# Design review of a minibinder against photoactive yellow protein

The target was photoactive yellow protein (PYP).

Target sequence: MENAVSDQFDTVSFEDLVLAGGQQPDNFTFGLIGFGSDYIVSRYNAVESIGSGLRAAHVIGKHVFDEVAICMNNFMIAQRFLDESELDEIVPYVLTLRMKPTPVRLRMMKSTRAETQFLLIERKAAT

Starting binder sequence: SPKEDRFYELVEEVWEKLEAKTEGIIEALEEAGLLTPEVLKEVLNEHDRQMAQIVAELWEALQ

All structures and outcomes described here were predicted by a model, and none was measured in an experiment.

## p.Ala52Gln

The p.Ala52Gln mutant, altered in helix 2, was expected to be a weaker binder than the starting design. Like alanine, glutamine lay against target Cys71 and made a backbone hydrogen bond to Asn74, to which it added another hydrogen bond. However, binder Asn45 and Asp48 lost target Ile70, and Asp48 switched its hydrogen bond from target Thr96 to the Arg98 backbone. The longer side chain may have displaced its neighbours.

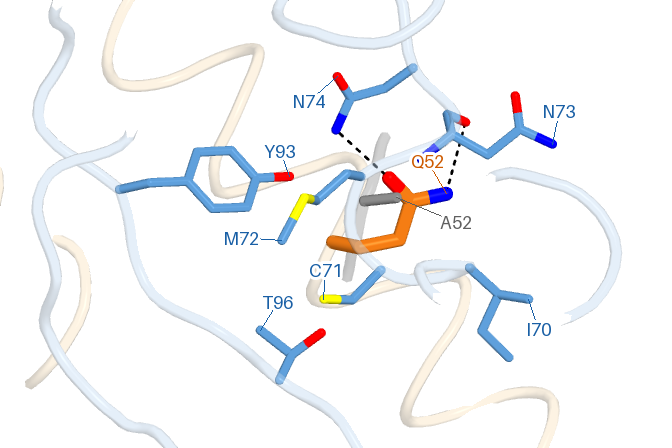
Binder p.Ala52Gln near target Cys71 and Asn74, with the old side chain gray, the new one orange and target residues blue. The close-ups each come from a single predicted structure, whose polar contacts are dashed; the text counts only contacts that most of the models share.

## p.Trp59Gly

By the score, p.Trp59Gly in helix 2 was far inferior to the starting design. The tryptophan had rested on target Met76 and Pro92, whereas the glycine mutant could not be placed reliably. Losing a broad nonpolar ring probably removed an anchor, and glycine may also have loosened the helix.

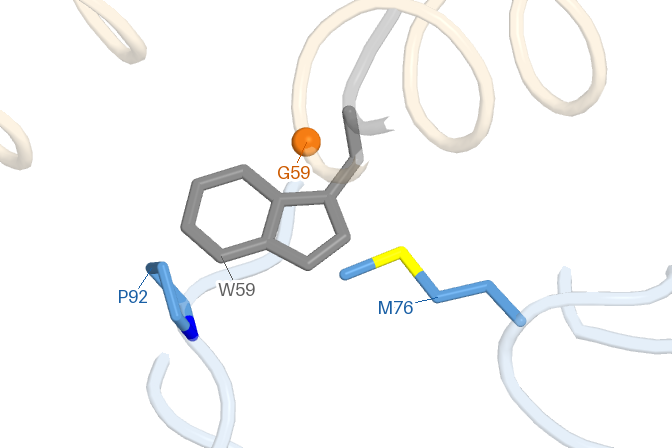
Binder p.Trp59Gly beside target Met76 and Pro92.

## p.Phe7Tyr

In helix 1, p.Phe7Tyr left predicted binding about the same, and the starting design remained the current lead. The ring kept target Tyr93 but traded Pro92 for Val94. Binder Tyr8 lost target Pro92 and its hydrogen bond to the Val104 backbone. New contacts, including binder Trp15 with target Thr96 and Lys100, may have compensated.

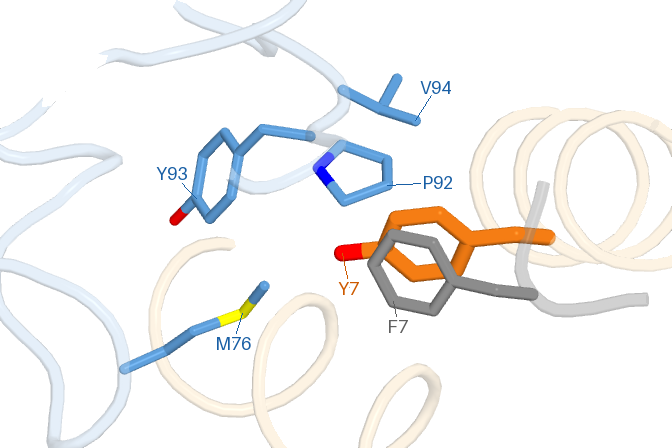
Binder p.Phe7Tyr with target Pro92, Tyr93 and Val94.

## p.Ala52Asn

A weaker binder was expected from p.Ala52Asn. Asparagine retained alanine's contacts and added hydrogen bonds to target Asn74 and the Asn73 backbone, but binder Glu19, Thr22 and Leu44 all parted from target Met99. The local polar gains apparently came at the expense of packing farther away.

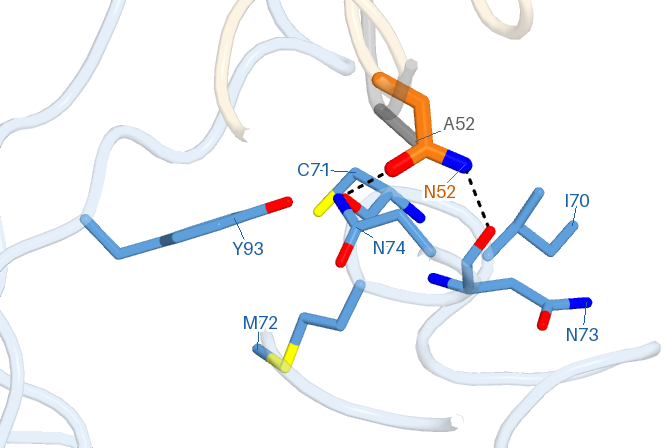
Binder p.Ala52Asn with target Cys71, Asn73 and Asn74.

## p.Phe7Val

The p.Phe7Val mutation was inferior by the score to the starting design. Phenylalanine had covered target Pro92 and Tyr93, while valine only grazed Val94. Binder Tyr8 also left target Pro92, and its hydrogen bond moved from the backbone of Val104 to that of Pro101. Valine was probably too short to replace a ring against this strand.

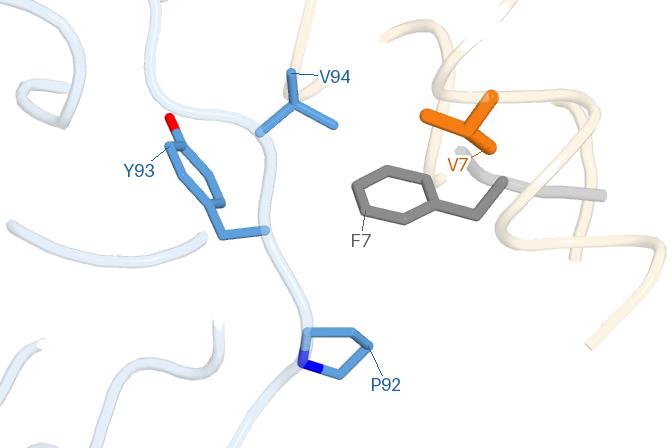
Binder p.Phe7Val near target Pro92, Tyr93 and Val94.

## p.Glu12Met

With p.Glu12Met in helix 1, the design was expected to be a stronger binder, and it became the current lead. Glutamate had made no consistent contact with the target, whereas methionine settled against target Pro101. A flexible, nonpolar side chain plausibly suited the proline ring better than a carboxylate, which prefers to stay in water.

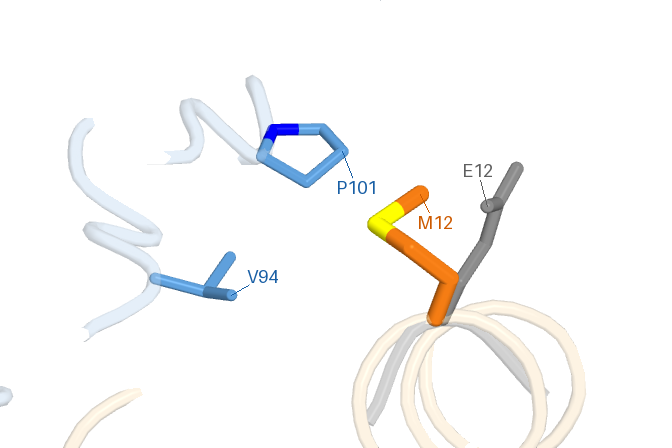
Binder p.Glu12Met beside target Val94 and Pro101.

## p.Phe7Tyr, revisited

Repeated on the Met12 background, p.Phe7Tyr was inferior by the score. The ring again shifted from target Pro92 to Val94, and binder Tyr8 again lost Pro92 and its hydrogen bond to Val104. A new salt bridge between binder Glu19 and target Arg98 seemingly did not make up for this. The mutation's effect thus appeared to depend on its background.

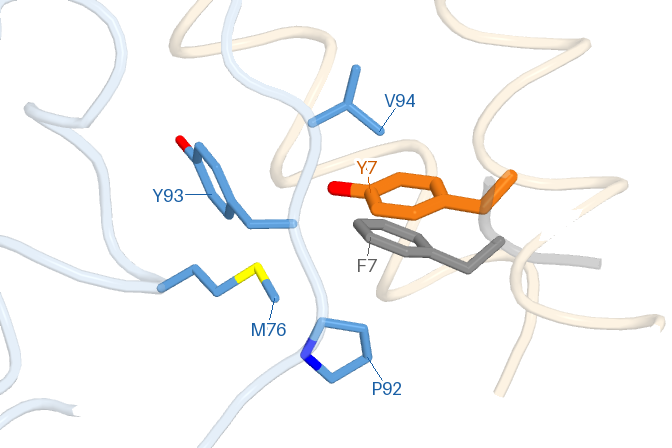
Binder p.Phe7Tyr among target Met76, Pro92, Tyr93 and Val94.

## p.Arg49Gly

The helix 2 mutant p.Arg49Gly was expected to be a weaker binder than the current lead. Both arginine and glycine only brushed target Ile70, so the contacts did not explain the result. Glycine's poor tendency to form helices was one possible cause.

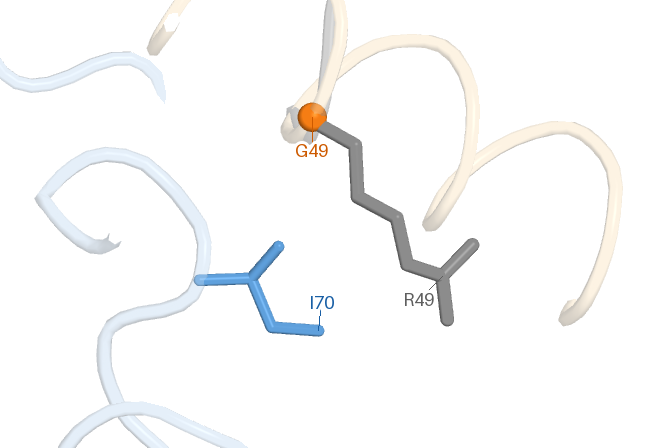
Binder p.Arg49Gly next to target Ile70.

## p.Glu57Gln

Also in helix 2, p.Glu57Gln came out about level with the current lead and was not kept. Glutamine, like glutamate, made only marginal contact with target Phe75, suggesting that the negative charge mattered little at this edge of the interface.

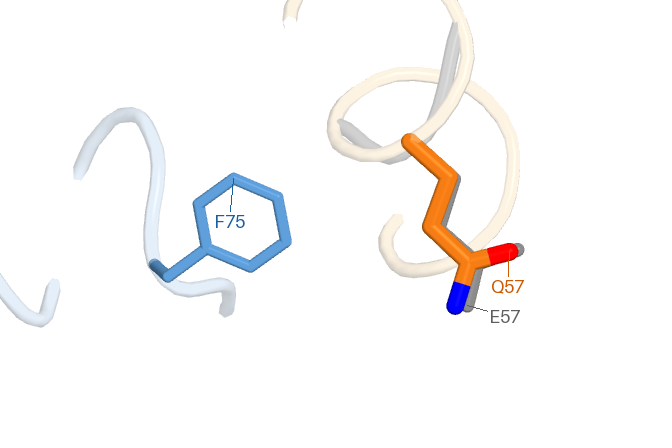
Binder p.Glu57Gln near target Phe75.

## p.Glu60His

Predicted binding was essentially unchanged by p.Glu60His, near the end of helix 2, so Glu60 stayed. Either side chain leaned on target Phe75. The histidine ring apparently offered that aromatic surface no more than glutamate had.

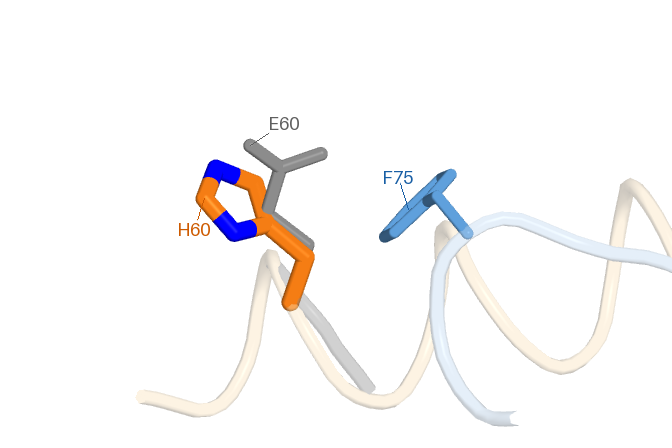
Binder p.Glu60His beside target Phe75.

## p.Ala56Met

The p.Ala56Met mutation in helix 2 was expected to give a much weaker binder. Alanine had fitted against target Asn74 and Phe75. Methionine reached Met76 as well, but binder Glu60 lost target Phe75. The helix probably sat too close to this loop to take extra bulk comfortably.

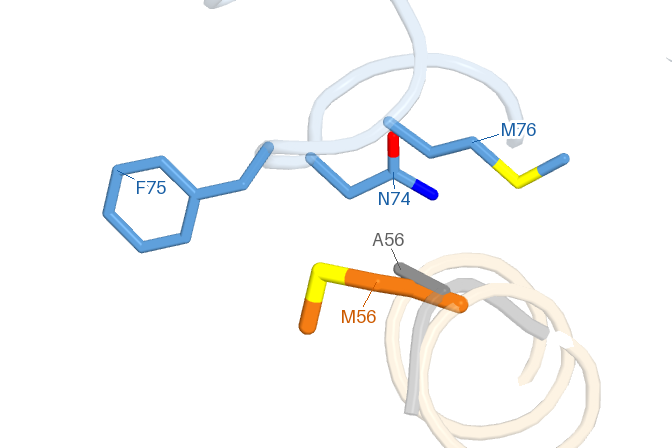
Binder p.Ala56Met with target Asn74, Phe75 and Met76.

## p.Glu57Leu

By the score, p.Glu57Leu was comparable to the current lead, and it was not carried forward. Leucine made fuller contact with target Phe75 than glutamate had, to no evident benefit. Together with the glutamine mutant, this suggested a tolerant position that contributed little.

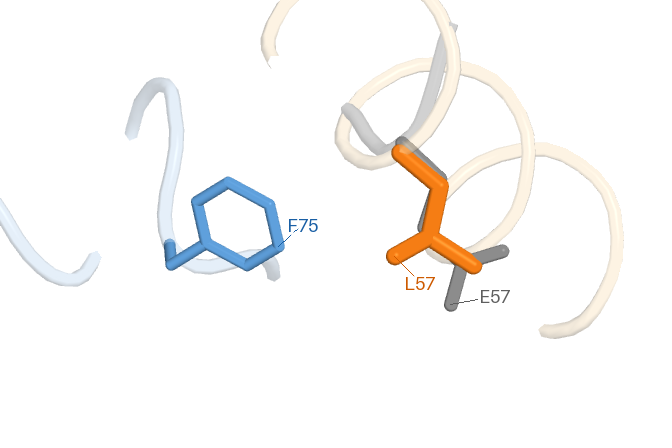
Binder p.Glu57Leu next to target Phe75.

## p.Glu23Pro

Placing p.Glu23Pro in helix 1 made the design inferior by the score. Glutamate had skimmed target Met99, while proline had no lasting target contact, although binder Trp15 picked up Met99. Proline lacks the amide hydrogen needed for helical hydrogen bonding, so a disturbed helix seemed a likelier cause than the loss of so light a contact.

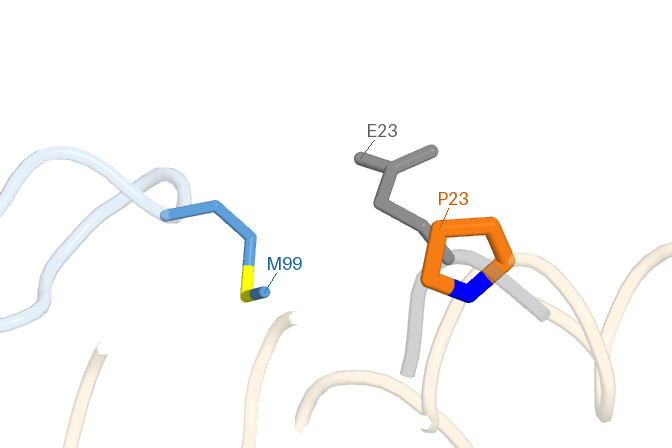
Binder p.Glu23Pro near target Met99.

## p.Ala52Trp

The p.Ala52Trp mutant was far inferior to the current lead by the score. Tryptophan kept alanine's contacts, reached target Ile70 and formed a hydrogen bond to the Thr96 backbone. Meanwhile, binder Asn45 lost target Ile70, and binder Asp48 lost both Ile70 and Cys71. The large ring appeared to win its contacts by crowding its neighbours off the loop.

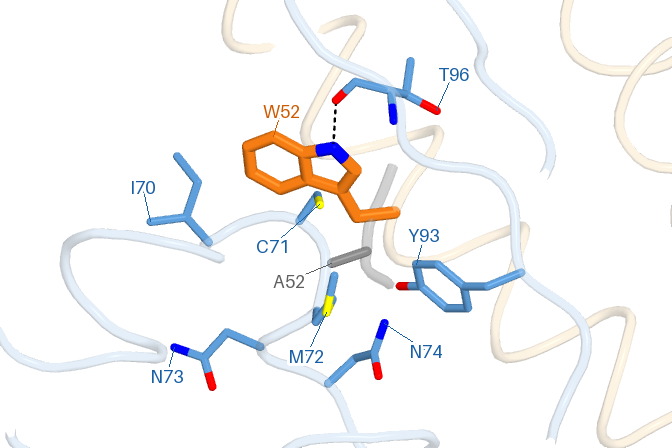
Binder p.Ala52Trp among target Ile70, Cys71, Asn74 and Thr96.

## p.Trp15Phe

The helix 1 mutation p.Trp15Phe was superior by the score and joined Met12 in the current lead. In the preceding lead, tryptophan had touched target Thr96 and Pro101. Phenylalanine held both and added Met99. The smaller ring may have fitted this loop more neatly, though tryptophan had also reached Met99 in some earlier designs, so that contact alone was an incomplete explanation.

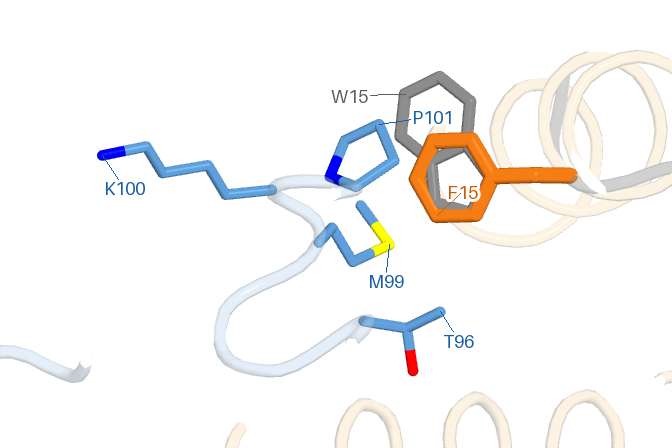
Binder p.Trp15Phe with target Thr96, Met99 and Pro101.

## p.Ala52Asn, revisited

On the lead carrying Met12 and Phe15, p.Ala52Asn was again expected to yield a weaker binder. Compared with alanine, asparagine added hydrogen bonds to target Asn74 and to the backbones of Ile70 and Asn73. Yet binder Tyr8, Phe15 and Asn45 lost target Tyr93, Thr96 and Ile70, respectively. Once more, extra hydrogen bonds did not seem to repay the disrupted packing.

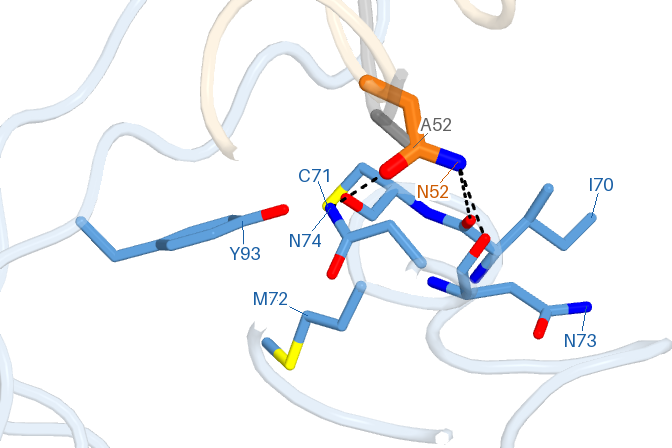
Binder p.Ala52Asn beside target Ile70, Cys71, Asn73 and Asn74.

## p.Val55Thr

A stronger binder was expected from p.Val55Thr in helix 2, and this mutant became the current lead. Threonine lay against target Tyr93 just as valine had, while binder Phe7 moved from target Tyr93 to Met76. Threonine has valine's branched shape with a hydroxyl replacing a methyl, which may have suited a partly polar site. No new hydrogen bond to the target appeared, however, and the contacts left the cause uncertain.

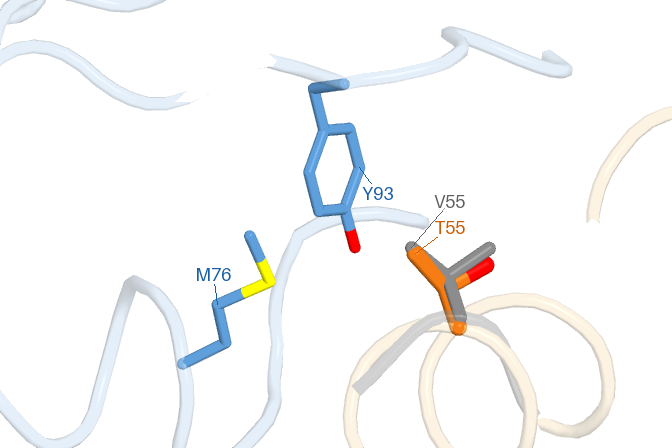
Binder p.Val55Thr near target Met76 and Tyr93.

## p.Tyr8Trp

By the score, p.Tyr8Trp in helix 1 was far inferior to the current lead. Tyrosine had spanned target Pro92, Tyr93, Val94 and Pro103 and formed a hydrogen bond to the Val104 backbone. Tryptophan gained Met76 but gave up Pro103 and that bond. Binder Glu4 and Phe7 also lost target Pro92, and Phe7 lost Met76. The bulkier ring, lacking tyrosine's hydroxyl, probably unsettled this end of the helix.

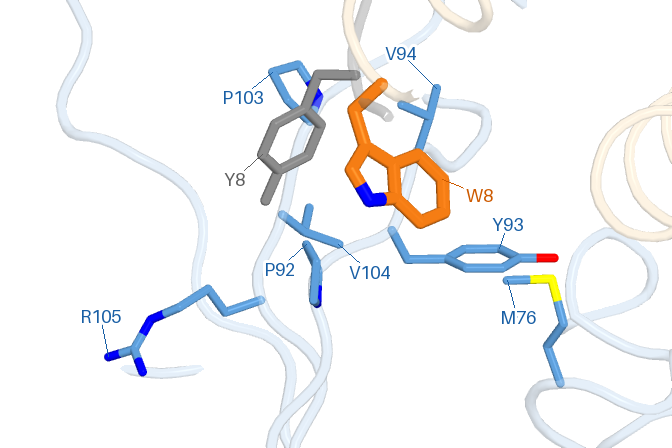
Binder p.Tyr8Trp among target Met76, Pro92, Tyr93, Val94, Pro103 and Val104.

## p.Ala52Tyr

The p.Ala52Tyr mutant was expected to be a much weaker binder and was set aside. Tyrosine added target Ile70 to alanine's contacts, but binder Asn45 lost Ile70, and binder Thr22 and Leu44 lost target Met99. As with tryptophan, the ring seemed too large for a place where the helix closely approached the target.

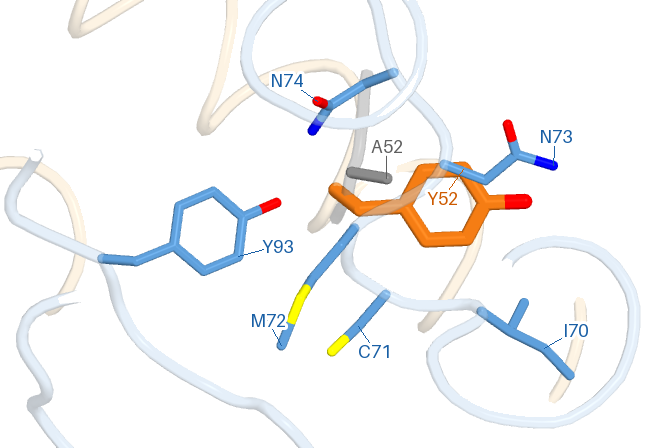
Binder p.Ala52Tyr with target Ile70, Cys71 and Asn74.

## The resulting design

The best design was p.Glu12Met/p.Trp15Phe/p.Val55Thr, which was far superior to the starting design by the score and had a confidently predicted interface.

Final binder sequence: SPKEDRFYELVMEVFEKLEAKTEGIIEALEEAGLLTPEVLKEVLNEHDRQMAQITAELWEALQ

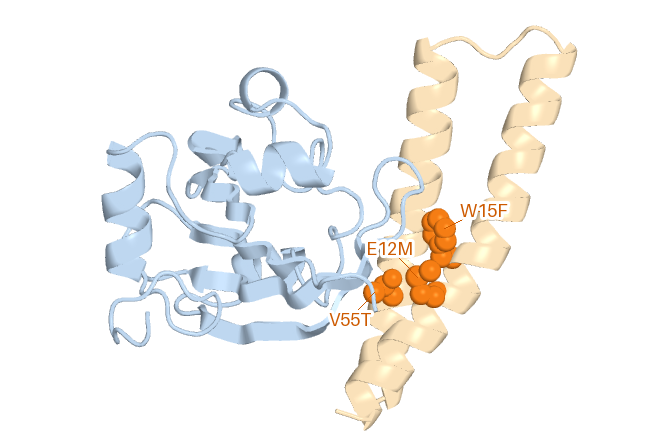
The whole final complex, with the target pale blue, the binder pale orange and side chains that differ from the start as orange spheres.

## What the predictions favored for PYP

On binder helix 1, the predictions favored aromatic and nonpolar side chains facing the target's Pro92 to Val94 strand and the following loop. These were Phe7, Tyr8 with its hydrogen bond to target Val104, Met12 against target Pro101, and Phe15 across target Thr96, Met99 and Pro101. Bigger was not better, as tryptophan was inferior at both positions 8 and 15.

On helix 2, they favored the large ring of Trp59 over target Met76 and Pro92, threonine at position 55, and small alanines at 52 and 56 against the target's Cys71 to Phe75 stretch. Binder positions 57 and 60 tolerated the substitutions tried. Binder Asp48 bonded to target Thr96, and binder Glu19, Thr22, Leu44 and His47 surrounded target Met99, but none of these was tested by mutation.

The predictions disfavored added bulk at binder positions 52 and 56, removal of the rings at 7 and 59, and glycine or proline at the helical sites tried. New hydrogen bonds or contacts generally did not help when they came with a loss of established packing elsewhere.